Mutational analysis of a minibinder against a transglycosylase SLT domain-containing protein

The target is a transglycosylase SLT domain-containing protein from a Chloroflexota bacterium.

Target sequence: MVLAEPRLREVLRAAGWPRSELDNAVTIAFHESRWNPRAINSDDPSGGSYGLFQINGWWKYFGEDEVGERFDPVLAVRPLYNARYALRIWRKSGWKPWSTKRFI

Starting binder sequence: SRYAERAVRALRELVRELRSDPSLRQLAEFIADYIEGRSRYMPREKRDPLLQFLETLFRSADRRGASERAVELAEEAYILAKRHFGE

In silico complex, binder last:
Amino acid sequence: MVLAEPRLREVLRAAGWPRSELDNAVTIAFHESRWNPRAINSDDPSGGSYGLFQINGWWKYFGEDEVGERFDPVLAVRPLYNARYALRIWRKSGWKPWSTKRFI
Amino acid sequence: SRYAERAVRALRELVRELRSDPSLRQLAEFIADYIEGRSRYMPREKRDPLLQFLETLFRSADRRGASERAVELAEEAYILAKRHFGE
Repeated sequence: MVLAEPRLREVLRAAGWPRSELDNAVTIAFHESRWNPRAINSDDPSGGSYGLFQINGWWKYFGEDEVGERFDPVLAVRPLYNARYALRIWRKSGWKPWSTKRFI
Repeated sequence: SRYAERAVRALRELVRELRSDPSLRQLAEFIADYIEGRSRYMPREKRDPLLQFLETLFRSADRRGASERAVELAEEAYILAKRHFGE
């Protein structure tokens, strides 16, 4: 079920997103998944794209040494897990990994 | 060896060629960044999937109708990375 914006903002705060980035994160998640935490694009050459932030499947293999934790695609449909993992990526690289940054 | 540097250079140019395919561009950019930070050493458990993603990048660019130059750059990057990290 698609999240309403207030619920999404609660998830982002619980995940630890800085207040200054909440509007940006809401916008990115909209353009990535339309706030559907169960969005999956399995045809993607990236190893798939998963959940609220459409996190790429390559993070399963490279996440440990890039951001300190492997990405688990099974958990990726959980809103809090996805938002927390996106924050790990954002802290390393900002919005660079999301082509949808053109909307913020 | 200079193979890794050349692979990264090919991937950076490929990123510019893939303007209309954000998914392939993102993959090319990630691989370039990853190799650049690890050209001296990459353990097998990272090297093997990296080479698989490079092969996937090349074959996907071809299948999805990327320019001839993009396909050539993707293949070049795969070959160079395989020479550097293979074996």

All structures and binding effects described here are computed, and none has been measured.

The first variant carries the binder mutations Phe53Tyr and Arg64Phe and gives a large predicted loss against the starting design. Phe53, on helix 3, lies against target Ser46, Gly47, Trp58, Tyr61 and Phe62, whereas Arg64 only grazes target Pro45. The variant cannot be placed reliably on the target. An added hydroxyl may be hard to accommodate in this largely aromatic site, although Arg64Phe could also contribute.

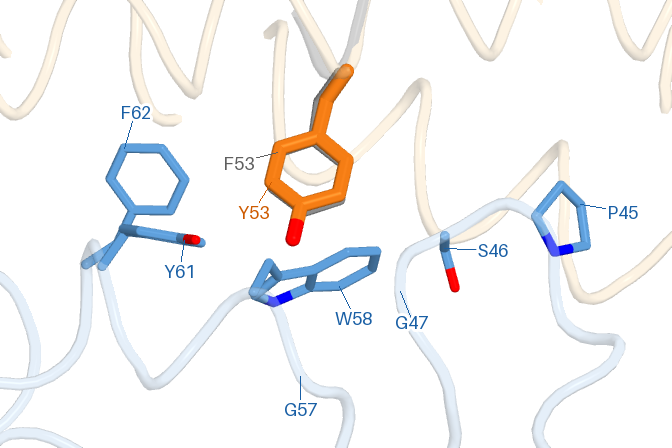
Phe53Tyr near target Trp58, Tyr61 and Phe62, with the old side chain in gray, the new one in orange and target residues in blue. Here and below, any dashes link polar atoms that lie close in one sampled model; the text follows the consensus of the predictions, so the two can differ.

Glu29Asp, Arg38Leu and Arg64Gln together are computed to be strongly unfavorable. In the starting design, Glu29 on helix 2 forms a salt bridge with target Lys96, and the loop residue Arg38 pairs with target Asp65 and Glu66. Aspartate shortens the reach toward the lysine, and leucine offers the acids no charge. Either could matter, but the variant's binding mode is unresolved.

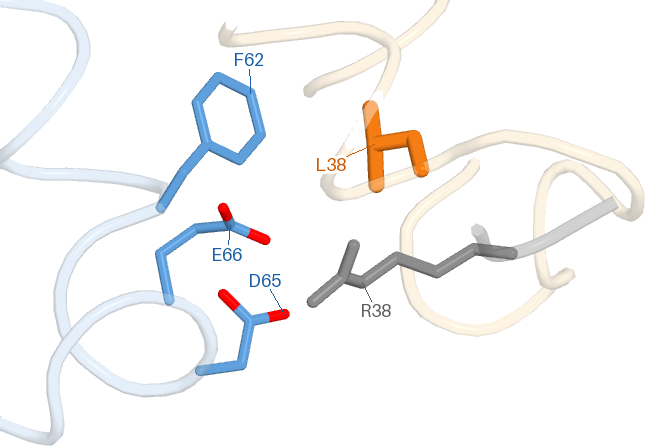
Arg38Leu, overlaid on the earlier pose, with target Phe62, Asp65 and Glu66.

Pairing Glu29Asp with Pro49Glu is predicted to destabilize the complex severely. Pro49, on helix 3, rests against target Tyr61 and Phe62, so glutamate would bring a charge to an aromatic surface. No dependable pose emerges, and this effect cannot be separated from the shortening at position 29.

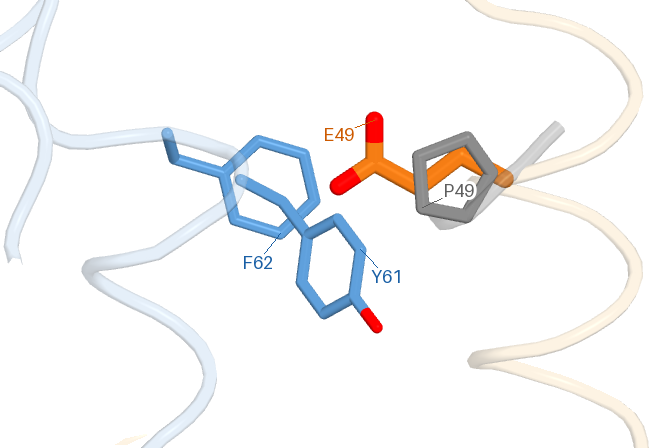
Pro49Glu, overlaid on the earlier pose, with target Tyr61 and Phe62.

The variant with Leu24Phe and Tyr34Phe shows a large predicted loss. Both positions are on helix 2, where Leu24 contacts target Pro45, and Tyr34 lies along target Phe62, Asp65 and Glu66, hydrogen bonding to Asp65. The new arrangement is uncertain, but removal of the bonding hydroxyl and crowding beside the proline are both plausible causes.

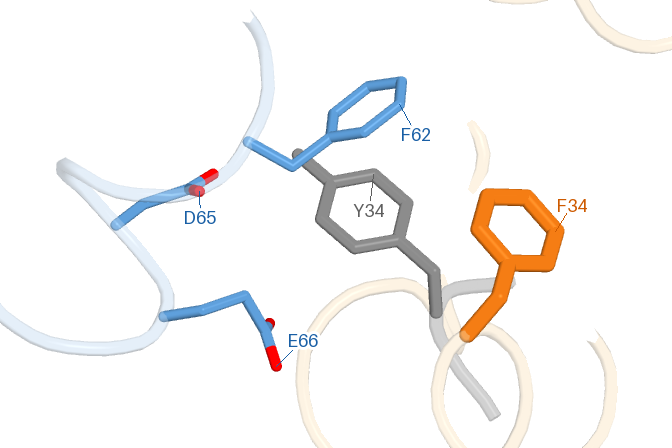
Tyr34Phe, overlaid on the earlier pose, with target Phe62, Asp65 and Glu66.

Leu27Met, Phe30Tyr and Arg38Asn are computed to be unfavorable in combination. On helix 2, Met27 keeps the leucine's contact with target Pro45 but exchanges Trp58 for Ser46. Tyr30 stays against target Trp58 and Trp59, hydrogen bonds to Trp59 and trades Phe62 for Asn56. Binder Ile31, Tyr34 and Leu50 gain packing on target Trp58. However, Asn38 makes no lasting contact, and the salt bridges of both Arg38 and Glu29 disappear, which may outweigh the added packing.

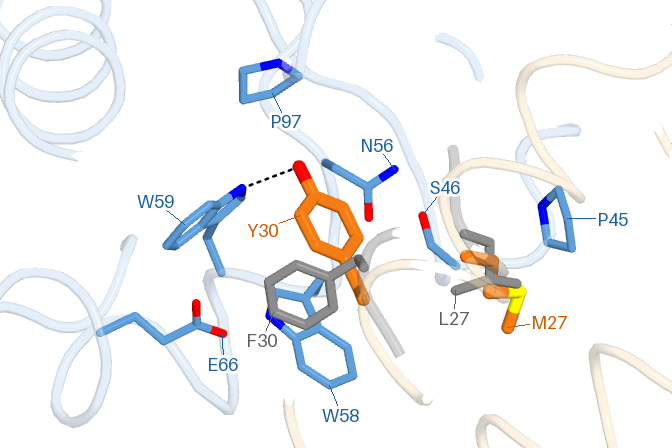
Phe30Tyr and Leu27Met with target Pro45, Ser46, Asn56, Trp58 and Trp59.

For Gln26Gly with Asp33Gln, the predicted loss is large. On helix 2, Gln26 hydrogen bonds to the backbone of target Pro97, and Asp33 forms a salt bridge with target Lys96. Glycine removes a side chain and tends to weaken helices, while glutamine removes the charge. The variant's position on the target is poorly defined, possibly because both attachments to this loop suffer at once.

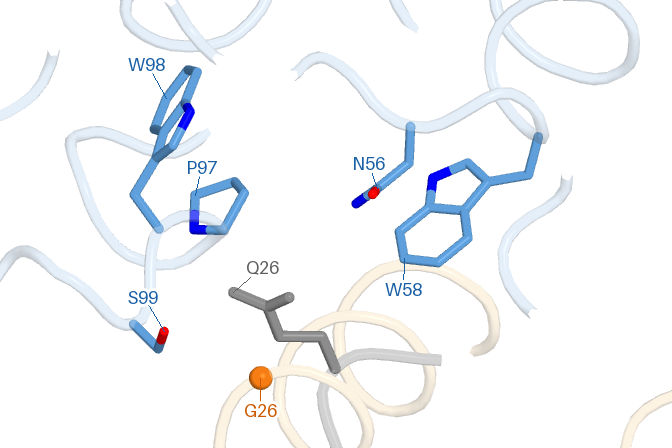
Gln26Gly, overlaid on the earlier pose, with target Asn56, Trp58 and Pro97.

Combining Leu27Ile, Lys46Glu and Phe53Met is predicted to destabilize the complex greatly. Binder Lys46, on helix 3, contacts target Phe62 and hydrogen bonds to the backbone of Tyr61. Glutamate cannot donate that bond and would add negative charge near the target's acids. The other mutations reshape the packing around target Trp58 and remove an aromatic ring. Without a trustworthy pose, the cause remains open.

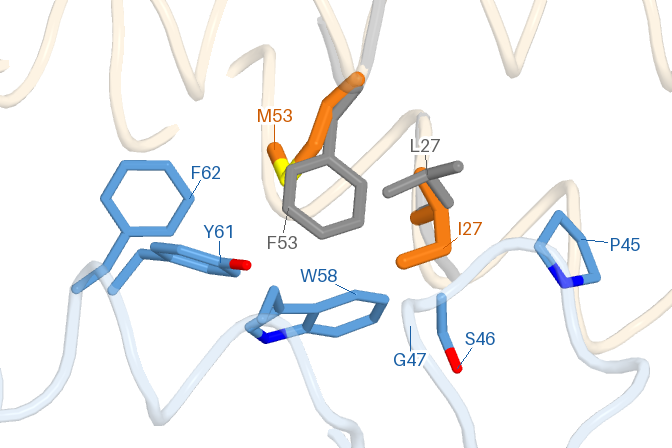
Phe53Met and Leu27Ile, overlaid on the earlier pose, with target Pro45, Trp58, Tyr61 and Phe62.

Phe53Tyr, Ser60Val and Arg64Tyr are jointly computed to be highly unfavorable. Ser60 and Arg64, on helix 3, only brush target Pro45 in the starting design, and more hydrophobic replacements yield no well-defined complex. As in the first variant, positions 53 and 64 change together, so their effects are confounded.

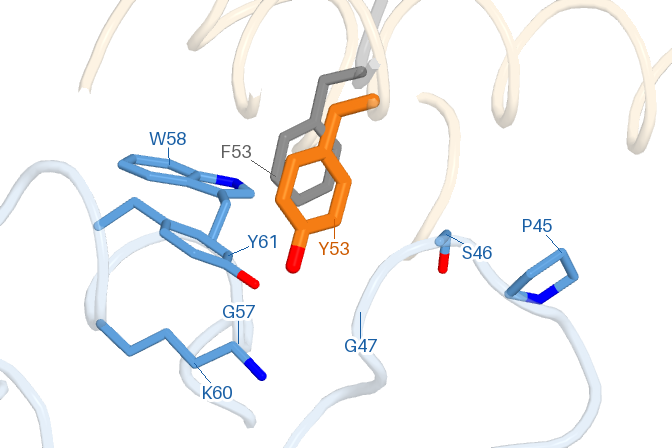
Phe53Tyr with target Ser46, Gly47, Trp58 and Tyr61.

Pro22Ala with Gln26Glu produces a large predicted loss. Pro22, on helix 2, is only marginally in contact with target Ser99. Glutamate matches Gln26 in size but lacks the amide hydrogens needed to bond to the carbonyl of target Pro97. That may matter, as may the loss of proline's rigidity, but the variant's placement is too uncertain to tell.

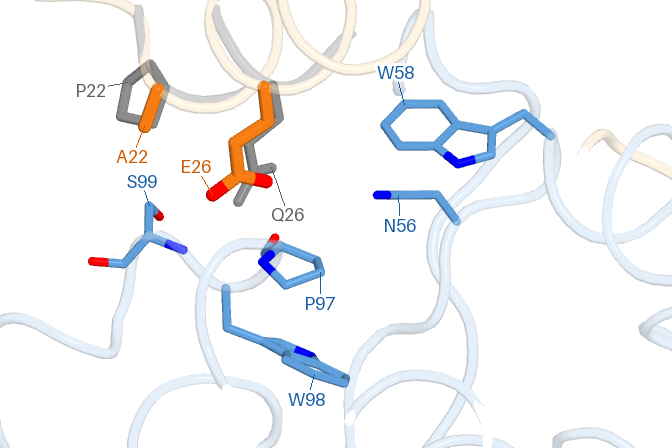
Gln26Glu and Pro22Ala, overlaid on the earlier pose, with target Asn56, Pro97 and Ser99.

Leu27Lys and Phe53Tyr together are predicted to destabilize the complex markedly, again leaving no credible pose. Lysine introduces a charge where Leu27 meets the nonpolar rings of target Pro45 and Trp58. Tyr53 has now accompanied large predicted losses with different partners, which suggests that its hydroxyl is poorly tolerated.

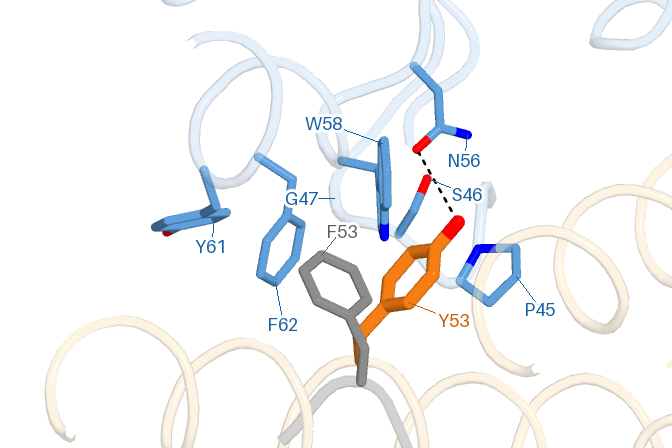
Phe53Tyr with target Pro45, Trp58, Tyr61 and Phe62.

The combination of Phe30Asp and Phe53Leu is computed to be unfavorable. The binder adopts a different pose, in which Asp30 forms a salt bridge with target Lys60 and hydrogen bonds to Tyr61, while Leu53 contacts only target Pro45 and Ser46. Both positions leave target Trp58 and Phe62, and the new polar contacts apparently do not compensate. The starting design is still the running best.

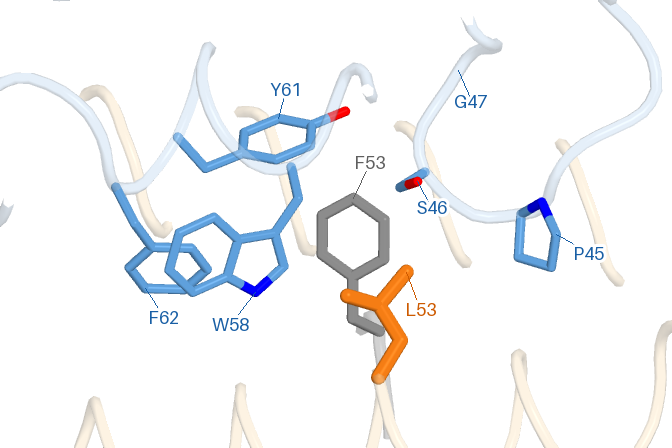
Phe53Leu with target Pro45, Ser46, Trp58, Tyr61 and Phe62.

Phe30Gln with Tyr41Asn gives a predicted gain and becomes the running best. Gln30 gives up the phenylalanine's contacts with target Trp59 and Phe62, stays against Trp58 and hydrogen bonds to Asn56. Binder Ile31, Tyr34 and Leu50 now pack against target Trp58, while Leu27 loses its contacts and Arg38 its salt bridge to target Glu66. Similar Trp58 packing appeared in the Phe30Tyr variant without a gain, so the neutral amide's bond to Asn56 may be important. Loop position 41 has no persistent target contact before or after, but an indirect contribution cannot be excluded.

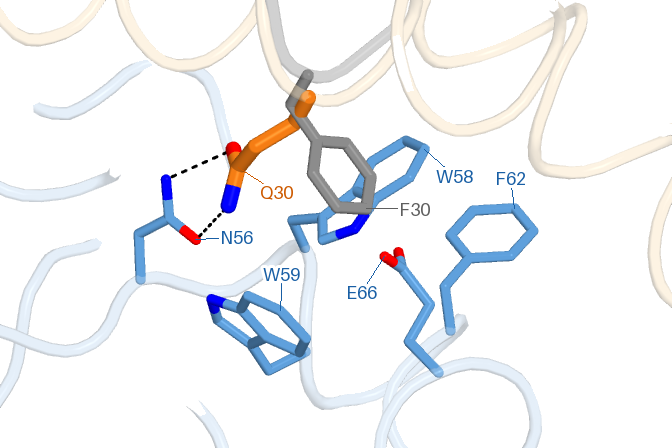
Phe30Gln with target Asn56, Trp58, Trp59 and Phe62.

On this new background, Tyr3Asp, Ser39Gly and Glu75Phe lead to a predicted loss. These positions lie in helix 1, a loop and helix 4, respectively, and none engages the target steadily in either design. The salt bridge to target Asp65 passes from binder Lys46 to Arg38. The contacts do not clearly explain the result, which may reflect effects on the binder's fold.

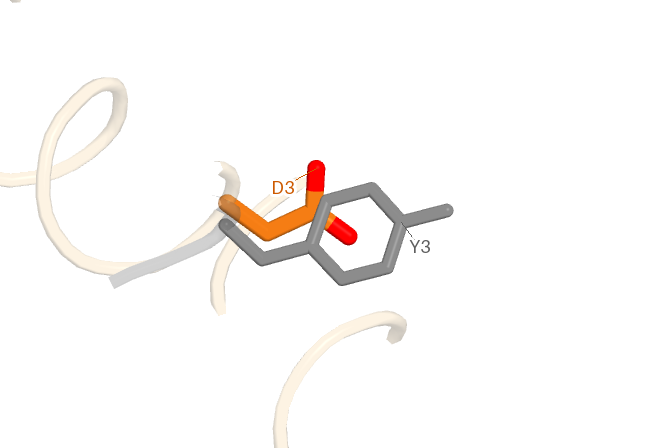
Tyr3Asp, with no target residue close enough to be drawn.

Pro49Ile, Phe85Leu and Glu87Met are predicted to stabilize the complex, and all are carried forward into the running best. Ile49 contacts target Tyr61 and Phe62, as the proline did, while binder Lys46 loses its hydrogen bond to the Tyr61 backbone. Isoleucine may cover the aromatic rings better, and it restores a backbone amide hydrogen in helix 3. Positions 85 and 87, at the binder's C-terminal end, make no stable target contact, though their share of the gain is unknown.

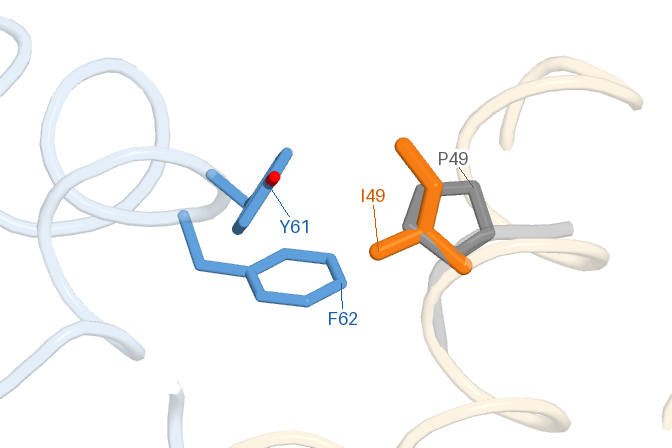
Pro49Ile with target Tyr61 and Phe62.

Val15Ala, Arg16Glu and Gln26Asn are computed to be roughly neutral, and the running best is retained. Positions 15 and 16, on helix 1, do not engage the target. Gln26 by now hydrogen bonds to target Asn56 as well as the Pro97 backbone, and the shorter asparagine only just reaches them. Binder Ser60 gains contact with target Pro45. The bonds from position 26 therefore seem dispensable here, unless the other changes offset their loss.

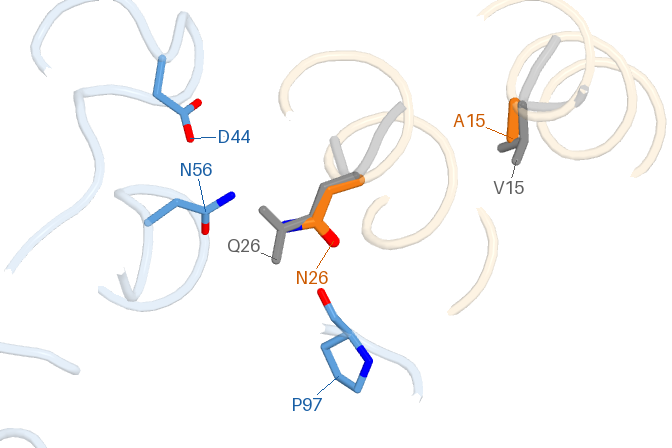
Gln26Asn and Val15Ala with target Asp44, Asn56 and Pro97.

Lys46Phe with Arg64Gln results in a predicted loss. Phe46 keeps contact with target Phe62 but cannot form the lysine's salt bridge to target Asp65, which pairs with binder Arg38 instead. Gln64 loses the hydrogen bond that Arg64 makes to the backbone of target Asp43 in the running best. Long, basic side chains appear better suited to these acidic edges of the site.

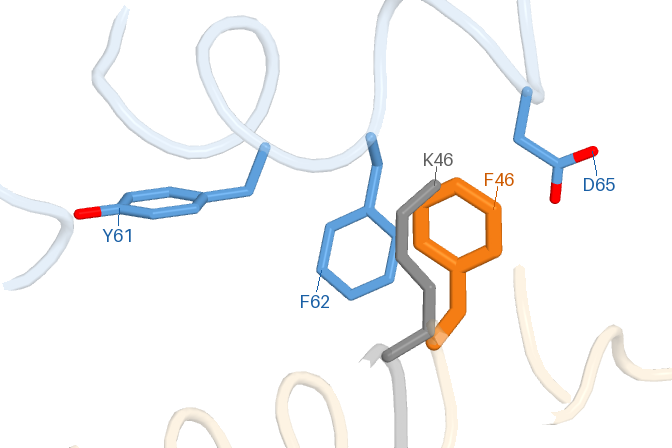
Lys46Phe with target Tyr61, Phe62 and Asp65.

Gln30Lys with Arg63Lys is predicted to destabilize the complex sharply. Lys30 still lies against target Trp58 but loses the hydrogen bond to Asn56, and binder Ser23 loses contact with target Asp44. Position 63, on helix 3, makes no sustained contact with either side chain. Replacing a neutral amide with a charge at position 30 is the likelier cause, although it is not tested alone.

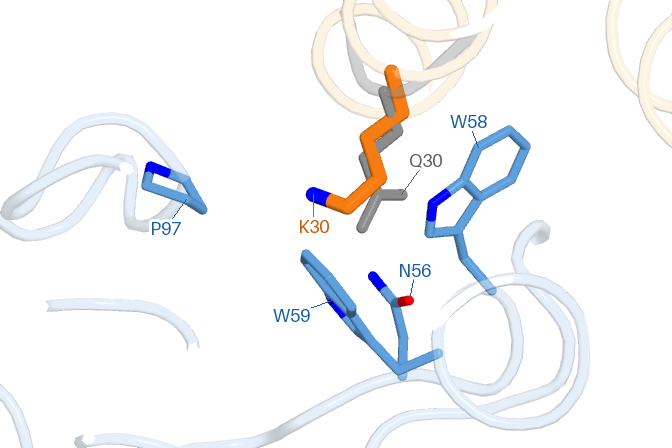
Gln30Lys with target Asn56, Trp58, Trp59 and Pro97.

The best design overall carries Phe30Gln, Tyr41Asn, Pro49Ile, Phe85Leu and Glu87Met. It shows a large predicted gain over the starting design, and its interface is modelled with confidence.

Final binder sequence: SRYAERAVRALRELVRELRSDPSLRQLAEQIADYIEGRSRNMPREKRDILLQFLETLFRSADRRGASERAVELAEEAYILAKRHLGM

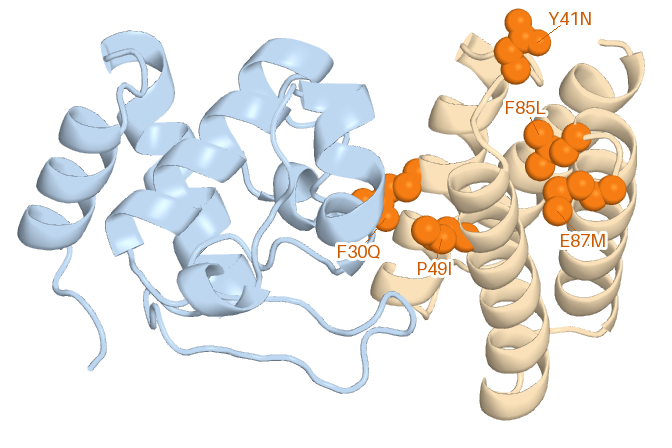
The final complex, with the target in pale blue, the binder in pale orange and side chains that differ from the start as orange spheres.

The predictions favor a binder that covers target Trp58, Tyr61 and Phe62 with nonpolar side chains from helices 2 and 3. Phenylalanine is preferred at binder position 53, supported by Ile31, Ile49 and Leu50, with Leu24 and Thr56 against target Pro45. At position 30, the favored residue is glutamine, which can lie against target Trp58 while bonding to Asn56. Around this core, the favored design matches target Asp65 with binder Tyr34, Arg38 and Lys46, target Lys96 with binder Glu29 and Asp33, and the backbone of target Asp43 with binder Arg64. Position 26 appears to suit a neutral amide.

The predictions argue against charges at binder positions 27, 30 and 49, against tyrosine or aliphatic replacements for Phe53, and against removing the hydroxyl of Tyr34 or weakening the peripheral charge pairs. Because every variant combines mutations, each of these preferences is an inference.